# Fitting a Helical Minibinder to a NifU Domain

A site that mixes aliphatic side chains with polar and charged groups poses a chemical problem: a binder must cover the nonpolar surface without leaving polar atoms cut off from both water and partners. Here such a site lay on the helices of a bacterial target, the NIF system FeS cluster assembly NifU C-terminal domain-containing protein.

Target sequence: MVKREFDEVEKVLEKIRPALKDHQGSLKIVNIEDGVVYLQFVGGCSDCPVVDVSLKNVVDIALKGNLNWVRKVEILPSKIELS

Starting minibinder: SILMEARRVRRTLKIAKRIAERDPHGFDNMPIRLMIKIAEKIINTVEEAPETSEDARLLLIIATLILMNVTQQLADIAARN

Modelled complex:
Amino acid sequence: MVKREFDEVEKVLEKIRPALKDHQGSLKIVNIEDGVVYLQFVGGCSDCPVVDVSLKNVVDIALKGNLNWVRKVEILPSKIELS
Amino acid sequence: SILMEARRVRRTLKIAKRIAERDPHGFDNMPIRLMIKIAEKIINTVEEAPETSEDARLLLIIATLILMNVTQQLADIAARN
């Protein structure tokens, strides 16, 4: 897909990753389309709704605050499996 | 300096914590409390390894934005009640 946008998002996620490690698992970029960044939690506590909301808000703030082209961040359900 | 900036952000963190702990509607909002904890971890990271100036500034900006968002959410909750 669009490599520049993937690299920019991954760069920001890498900076905040140490602060997120206590919540287990990691964020993966699934897709970027029309300024919307689609992420998914992989591994760890995928069924923790409170953690998901908090992490979504943090990532949304980090991406929108550092990447002016980001309009929206979506967290996809962890039960969606991609082959 | 980065440490001076980190101390300013930590003062903002302390204020956000106080507001969240004293406002019963805000305190019941677990996602807000978790966001405060994440911001605190970011500030700790900068204070523990302050030598990398560009990454440290990015982290402090993110922490500040998180805390501004938290404070606004707490104010919105208070206004509704």

The 81-residue binder met the target with its second and third helices. Each variant carried one binder mutation and was compared with the parent, the best design up to that point. All structures and binding effects were computed, and only experiments could confirm them.

## 1. Asp55Lys

Asp55, in helix 3, lay against target Lys15 and formed a salt bridge with it. Lysine in its place was predicted to diminish binding greatly. No reliable complex emerged, probably because charge reversal turned an attraction into a repulsion.

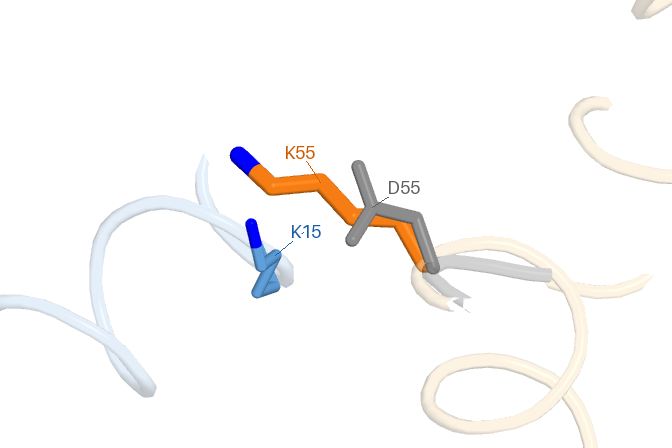
Asp55Lys laid onto the parent's pose, with the old side chain gray, the new one orange and target Lys15 blue. Throughout, dashed lines are the polar contacts of just the one model drawn; the text counts only contacts that most of the models share.

## 2. Met35Gln

Glutamine replaced Met35, which rested on target Ser54 and Asn57 from helix 2. The variant ranked far worse and could not be placed with confidence. The two side chains are similar in length, so the likely cost was putting a water-seeking amide where a nonpolar thioether had packed.

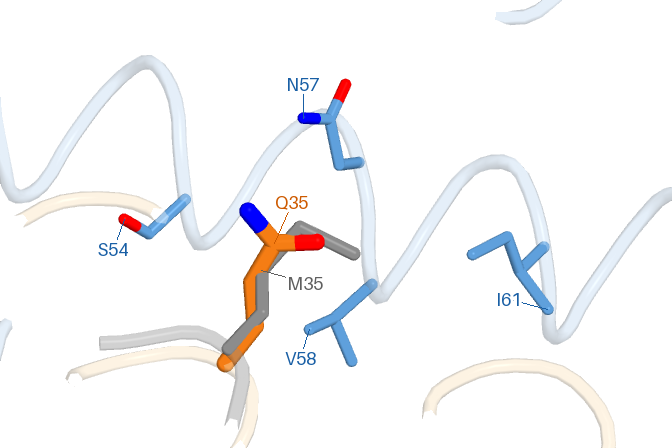
Met35Gln with target Ser54, Asn57, Val58 and Ile61.

## 3. Leu58Asn

Leu58 in helix 3, which contacted target Asn66, became asparagine. The predicted loss was large, and the binding geometry became uncertain. Although its neighbour was polar, leucine may have supplied a packing surface that the shorter-reaching, strongly hydrated amide could not.

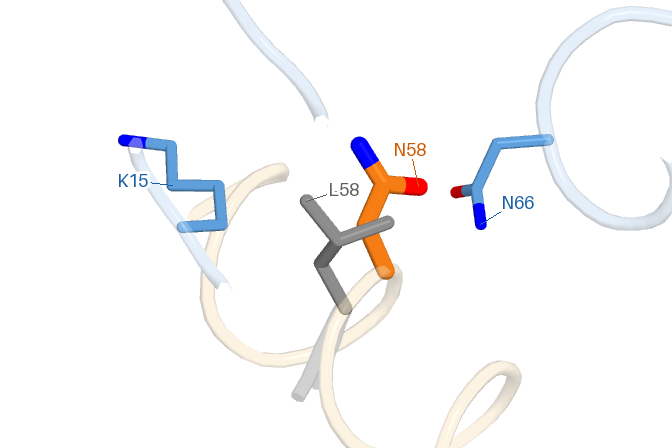
Leu58Asn beside target Lys15 and Asn66.

## 4. Ile42Met

Ile42 in helix 2 only grazed target Ala19. With methionine there, the modelled interface improved, and this variant became the parent. Met42 packed against target Ile16 and Ala19, suggesting that a longer, flexible chain reached this nonpolar patch more easily.

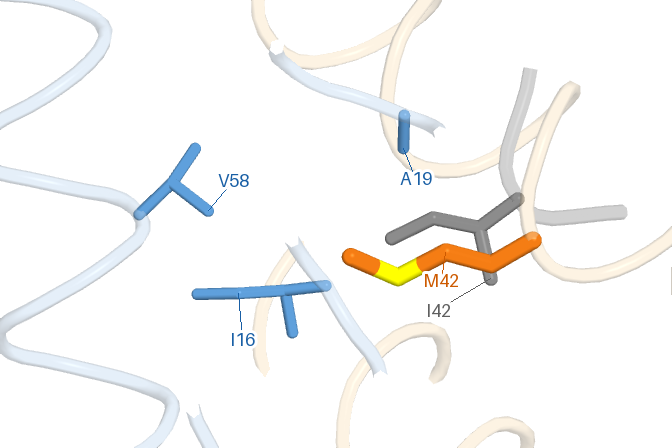
Ile42Met with target Ile16, Ala19 and Val58.

## 5. Ile62Phe

Phenylalanine replaced Ile62, a helix 3 residue seated on target Ala62. Predicted binding was much weaker, with no dependable model of the complex. A flat ring may have matched this surface less well than branched isoleucine.

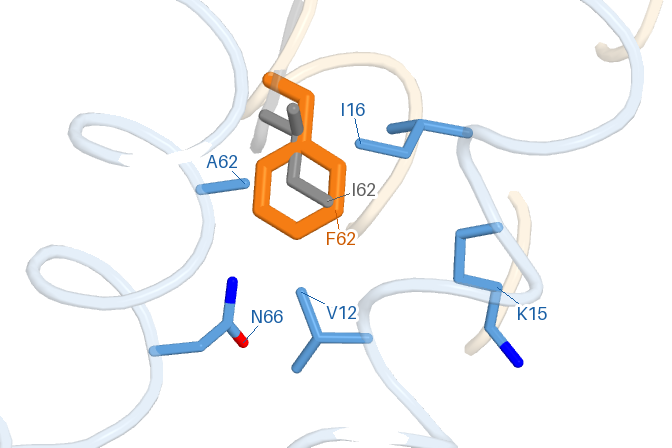
Ile62Phe among target Val12, Lys15, Ile16, Ala62 and Asn66.

## 6. Leu59His

Leu59 in helix 3 leaned on target Lys15. Its mutation to histidine ranked far worse and left the binder's placement unresolved. Lysine has a hydrocarbon stem beneath its charged tip, and leucine probably suited that stem better than a polar ring did.

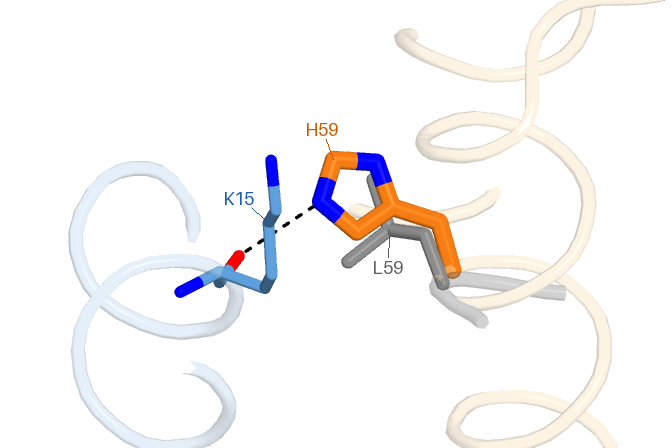
Leu59His next to target Lys15.

## 7. Ile62Leu

Binder Ile62, in contact with target Ala62, was exchanged for its isomer leucine. The modelled interface deteriorated sharply, leaving no trustworthy pose. Size and hydrophobicity were nearly unchanged, which pointed to the position of the side-chain branch as important.

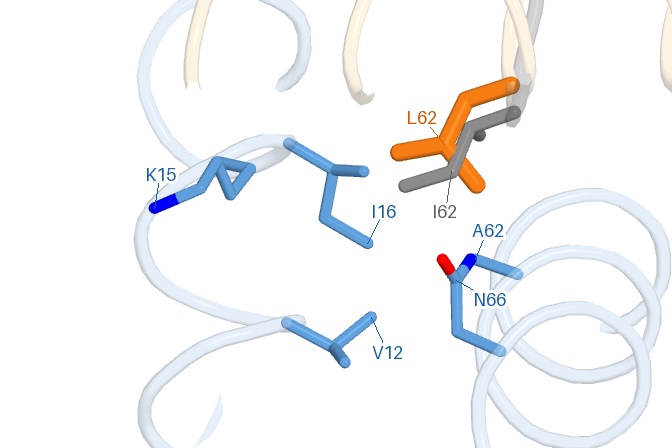
Ile62Leu with target Val12, Lys15, Ile16, Ala62 and Asn66.

## 8. Ile62Asn

Asparagine took the place of Ile62 opposite target Ala62. A large predicted loss followed, and no convincing arrangement was found. The amide offered neither isoleucine's shape nor its nonpolar surface, and presumably made a poor partner for alanine's methyl group.

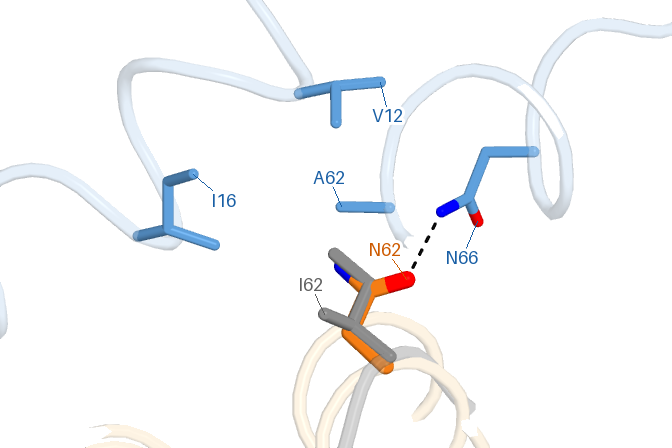
Ile62Asn near target Val12, Ile16, Ala62 and Asn66.

## 9. Pro50Glu

Pro50, in a binder loop with no lasting target contact, became glutamate. The variant ranked about the same, so the parent was kept. Glu50 also made no consistent contact, which probably explained why the added charge mattered little.

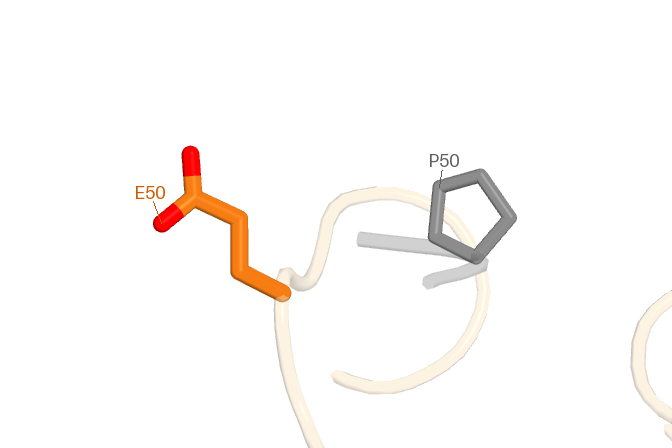
Pro50Glu with the parent laid onto the variant's pose and no target residue near enough to draw.

## 10. Met35Asn

In this parent, Met35 touched target Ser54, Asn57 and Val58. Mutation to asparagine was predicted to diminish binding. Asn35 hydrogen-bonded to Ser54 and packed against Ser54 and Val58, but the Asn57 contact disappeared, as did the backbone hydrogen bond between binder Pro31 and Ser54. The new polar bond apparently did not repay these losses.

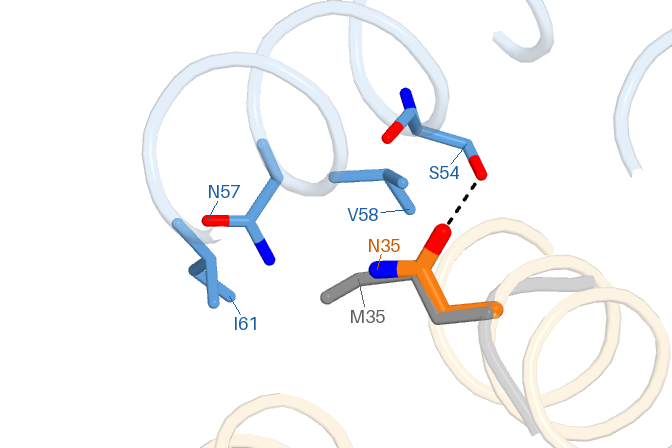
Met35Asn alongside target Ser54, Asn57, Val58 and Ile61.

## 11. Ile61Thr

The binder's Ile61, in helix 3, made only glancing contact with target Asn66 and was changed to threonine. This variant ranked better and became the parent, retaining Met42. Thr61 likewise just brushed Asn66, while binder Met35 lost its contact with target Val58. The contacts did not explain the predicted gain.

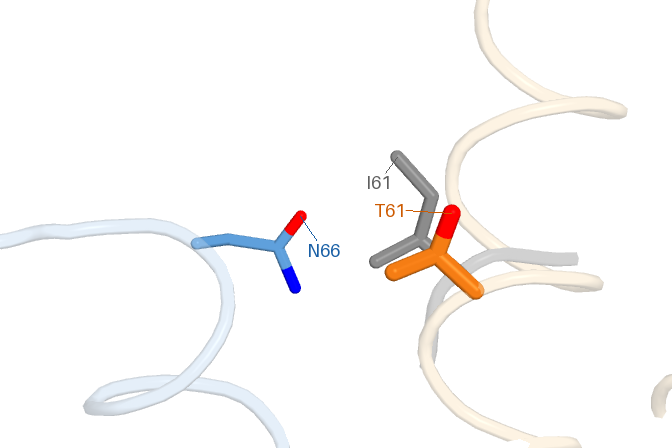
Ile61Thr beside target Asn66.

## 12. Asp55Asn

Asp55, the salt-bridge partner of target Lys15, was converted to its neutral amide. Predicted binding was weaker. Asn55 still lay against Lys15 and formed a hydrogen bond with it, but the salt bridge was gone. Because shape was largely preserved, the comparison suggested that the negative charge itself contributed.

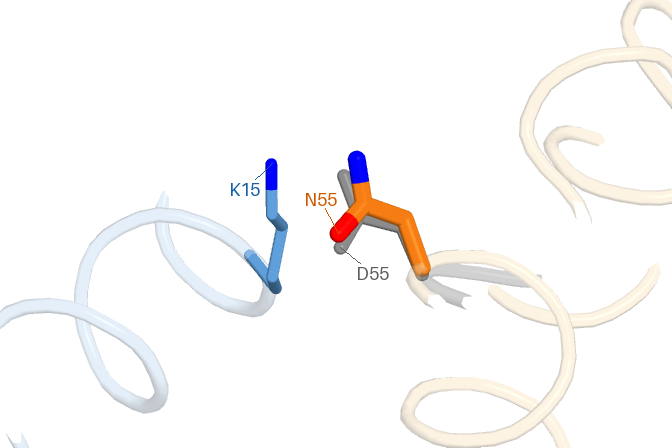
Asp55Asn with target Lys15.

## 13. Asp55Tyr

Tyrosine was next substituted for Asp55, which paired with target Lys15. The predicted loss was large, and the complex could not be modelled reliably. Tyrosine removed the charge and probably also held its polar group too far out to imitate asparagine's hydrogen bond.

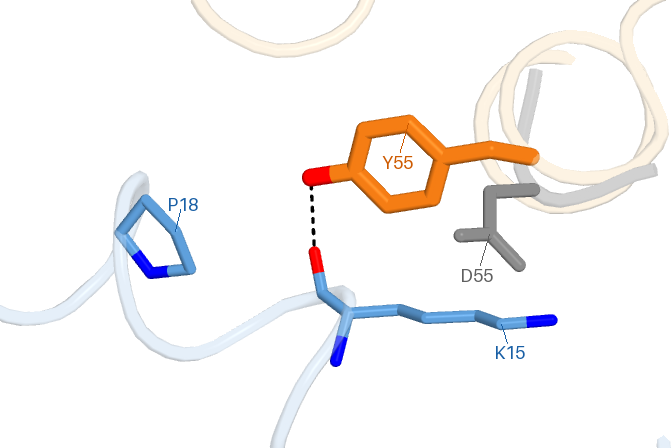
Asp55Tyr near target Lys15 and Pro18.

## 14. Pro31Val

Pro31 in helix 2 touched target Val53 and made a backbone hydrogen bond to Ser54. Valine at this position was predicted to boost binding greatly, and it was carried forward with Met42 and Thr61.

Val31 kept the hydrogen bond and packed against target Val50, Val53 and Ser54. Binder Phe27 also gained contacts with target Pro49, Val50 and Val53. Removing proline's backbone constraint may have let this stretch of helix settle onto the hydrophobic patch, so that one mutation engaged two side chains.

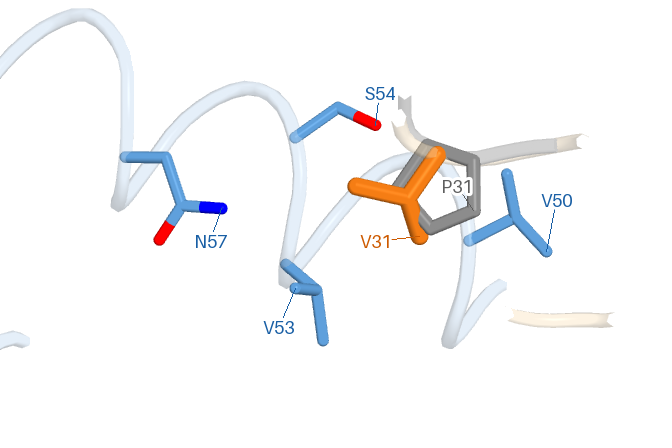
Pro31Val with target Val50, Val53, Ser54 and Asn57.

## 15. Met42Ile

Met42, which touched target Ile16 and Ala19, was returned to isoleucine. Predicted binding was essentially unchanged, and the parent kept methionine. Ile42 contacted only Ala19, and binder Ile38 lost its own contact with that residue, but binder Ile62 now reached target Ile16. That compensation may explain why methionine's earlier advantage was not evident in this background.

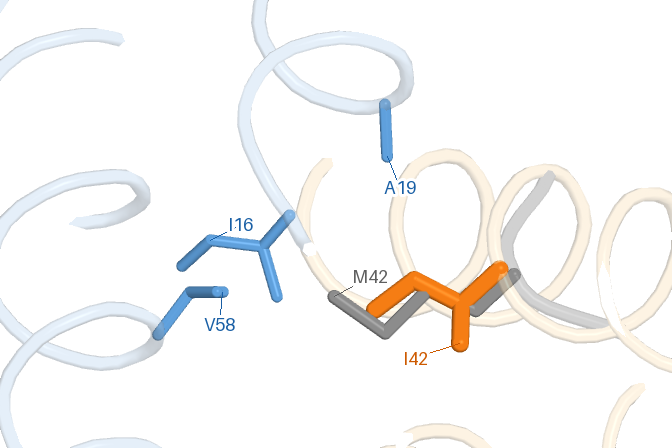
Met42Ile beside target Ile16, Ala19 and Val58.

## 16. Val31Asp

Aspartate replaced Val31, which rested on target Val50, Val53 and Ser54 and made a backbone hydrogen bond to the serine. The modelled interface deteriorated severely. Asp31 hydrogen-bonded to Ser54, but valine's packing vanished along with binder Phe27's contacts, although binder Ile62 gained a contact with target Ile16. A carboxylate is costly to strip of water, and probably kept this segment off the nonpolar patch.

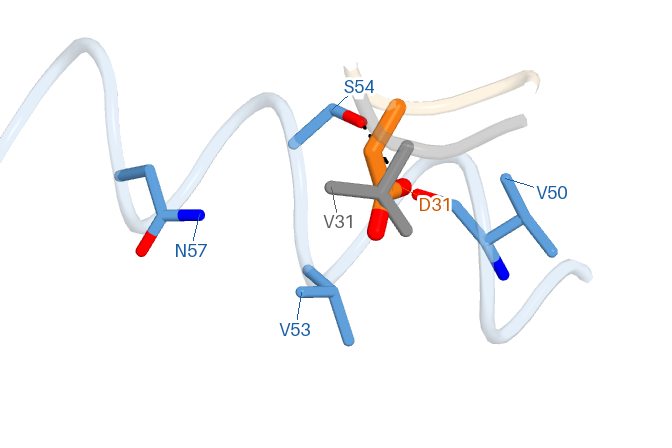
Val31Asp among target Val50, Val53, Ser54 and Asn57.

## 17. Ile62Tyr

Binder Ile62, still against target Ala62, became tyrosine. The variant ranked worse. Tyr62 touched target Ile16 as well as Ala62, so a ring could be accommodated, though apparently with a poorer fit. The penalty was milder than for phenylalanine, but the parents differed, so the hydroxyl could not be credited.

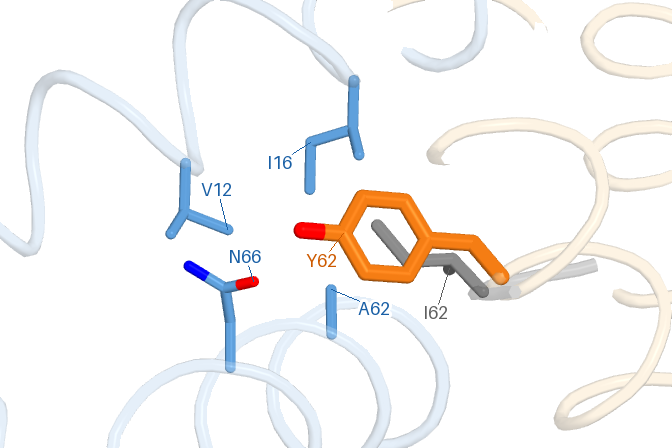
Ile62Tyr with target Val12, Ile16, Ala62 and Asn66.

## 18. Ile66Tyr

Ile66 in helix 3 nestled against target Val58 and Ile61. With tyrosine in its place, predicted binding was far weaker and the pose indeterminate. The long, polar-tipped ring probably crowded this aliphatic contact.

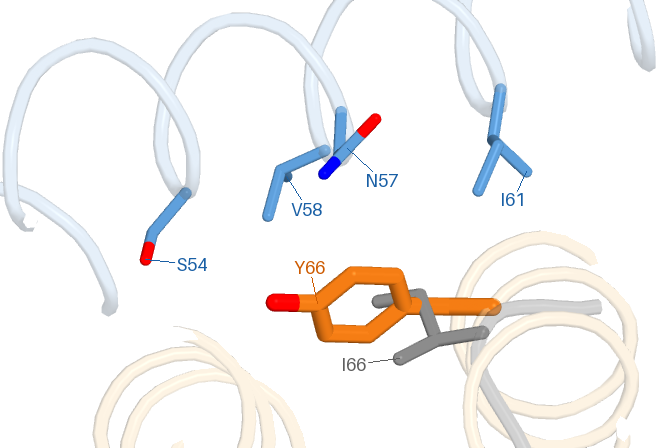
Ile66Tyr near target Ser54, Asn57, Val58 and Ile61.

## 19. Lys41Ser

Lys41 in helix 2 touched target Ala19 and formed a salt bridge with target Asp22. Shortening it to serine left the ranking about level, and the parent was retained. Ser41 kept the Ala19 contact, while the salt bridge and binder Ile38's contact with Ala19 were lost. The ion pair seemed to add little, perhaps because water competed for both charges.

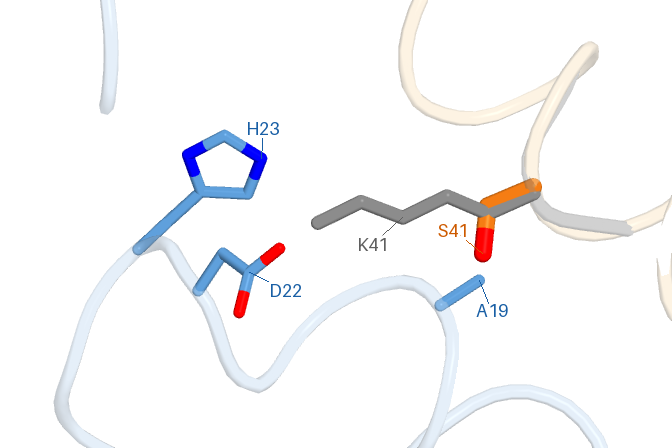
Lys41Ser with target Ala19, Asp22 and His23.

## The resulting design

The best design was variant 14, Pro31Val + Ile42Met + Ile61Thr. It ranked far better than the start, and its interface was predicted with confidence.

Final sequence: SILMEARRVRRTLKIAKRIAERDPHGFDNMVIRLMIKIAEKMINTVEEAPETSEDARLLLTIATLILMNVTQQLADIAARN

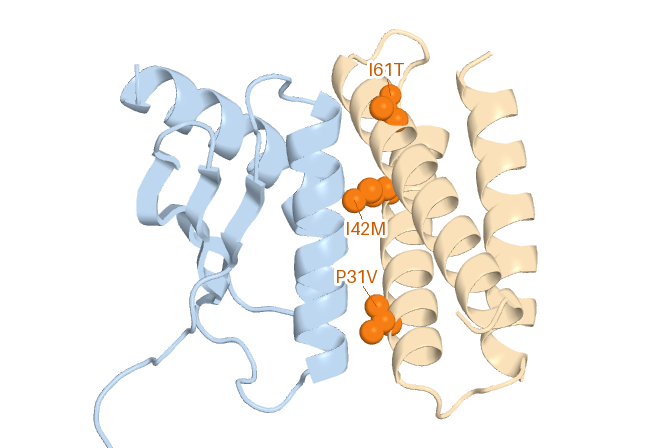
The final complex, with the target pale blue, the binder pale orange and side chains that differ from the start as orange spheres.

## What this target wants from a binder

The predictions favored a largely nonpolar face spread over two helices. On helix 2, valine at position 31 joined Phe27 and Met30 on the target patch formed by Pro49, Val50 and Val53, while keeping a backbone hydrogen bond to Ser54. Position 35 preferred methionine to either amide. Leu34 and Ile38 supplied further packing but were never varied, and position 42 accepted methionine or isoleucine in the final background.

On helix 3, the models favored leucine at positions 58 and 59 and isoleucine at 62 and 66, with the untested Leu65 and Asn69 resting on target Ile61. Threonine was preferred to isoleucine at binder position 61, for no evident reason. Position 55 called for a negative charge opposite target Lys15, whereas the salt bridge from binder Lys41 appeared dispensable and loop position 50 tolerated glutamate.

The predictions argued against polar replacements at binder positions 31, 35, 58, 59 and 62, aromatic rings at 62 and 66, and neutralizing or reversing the charge at 55. At position 62 even leucine was disfavored, so side-chain shape appeared to matter as well as hydrophobicity.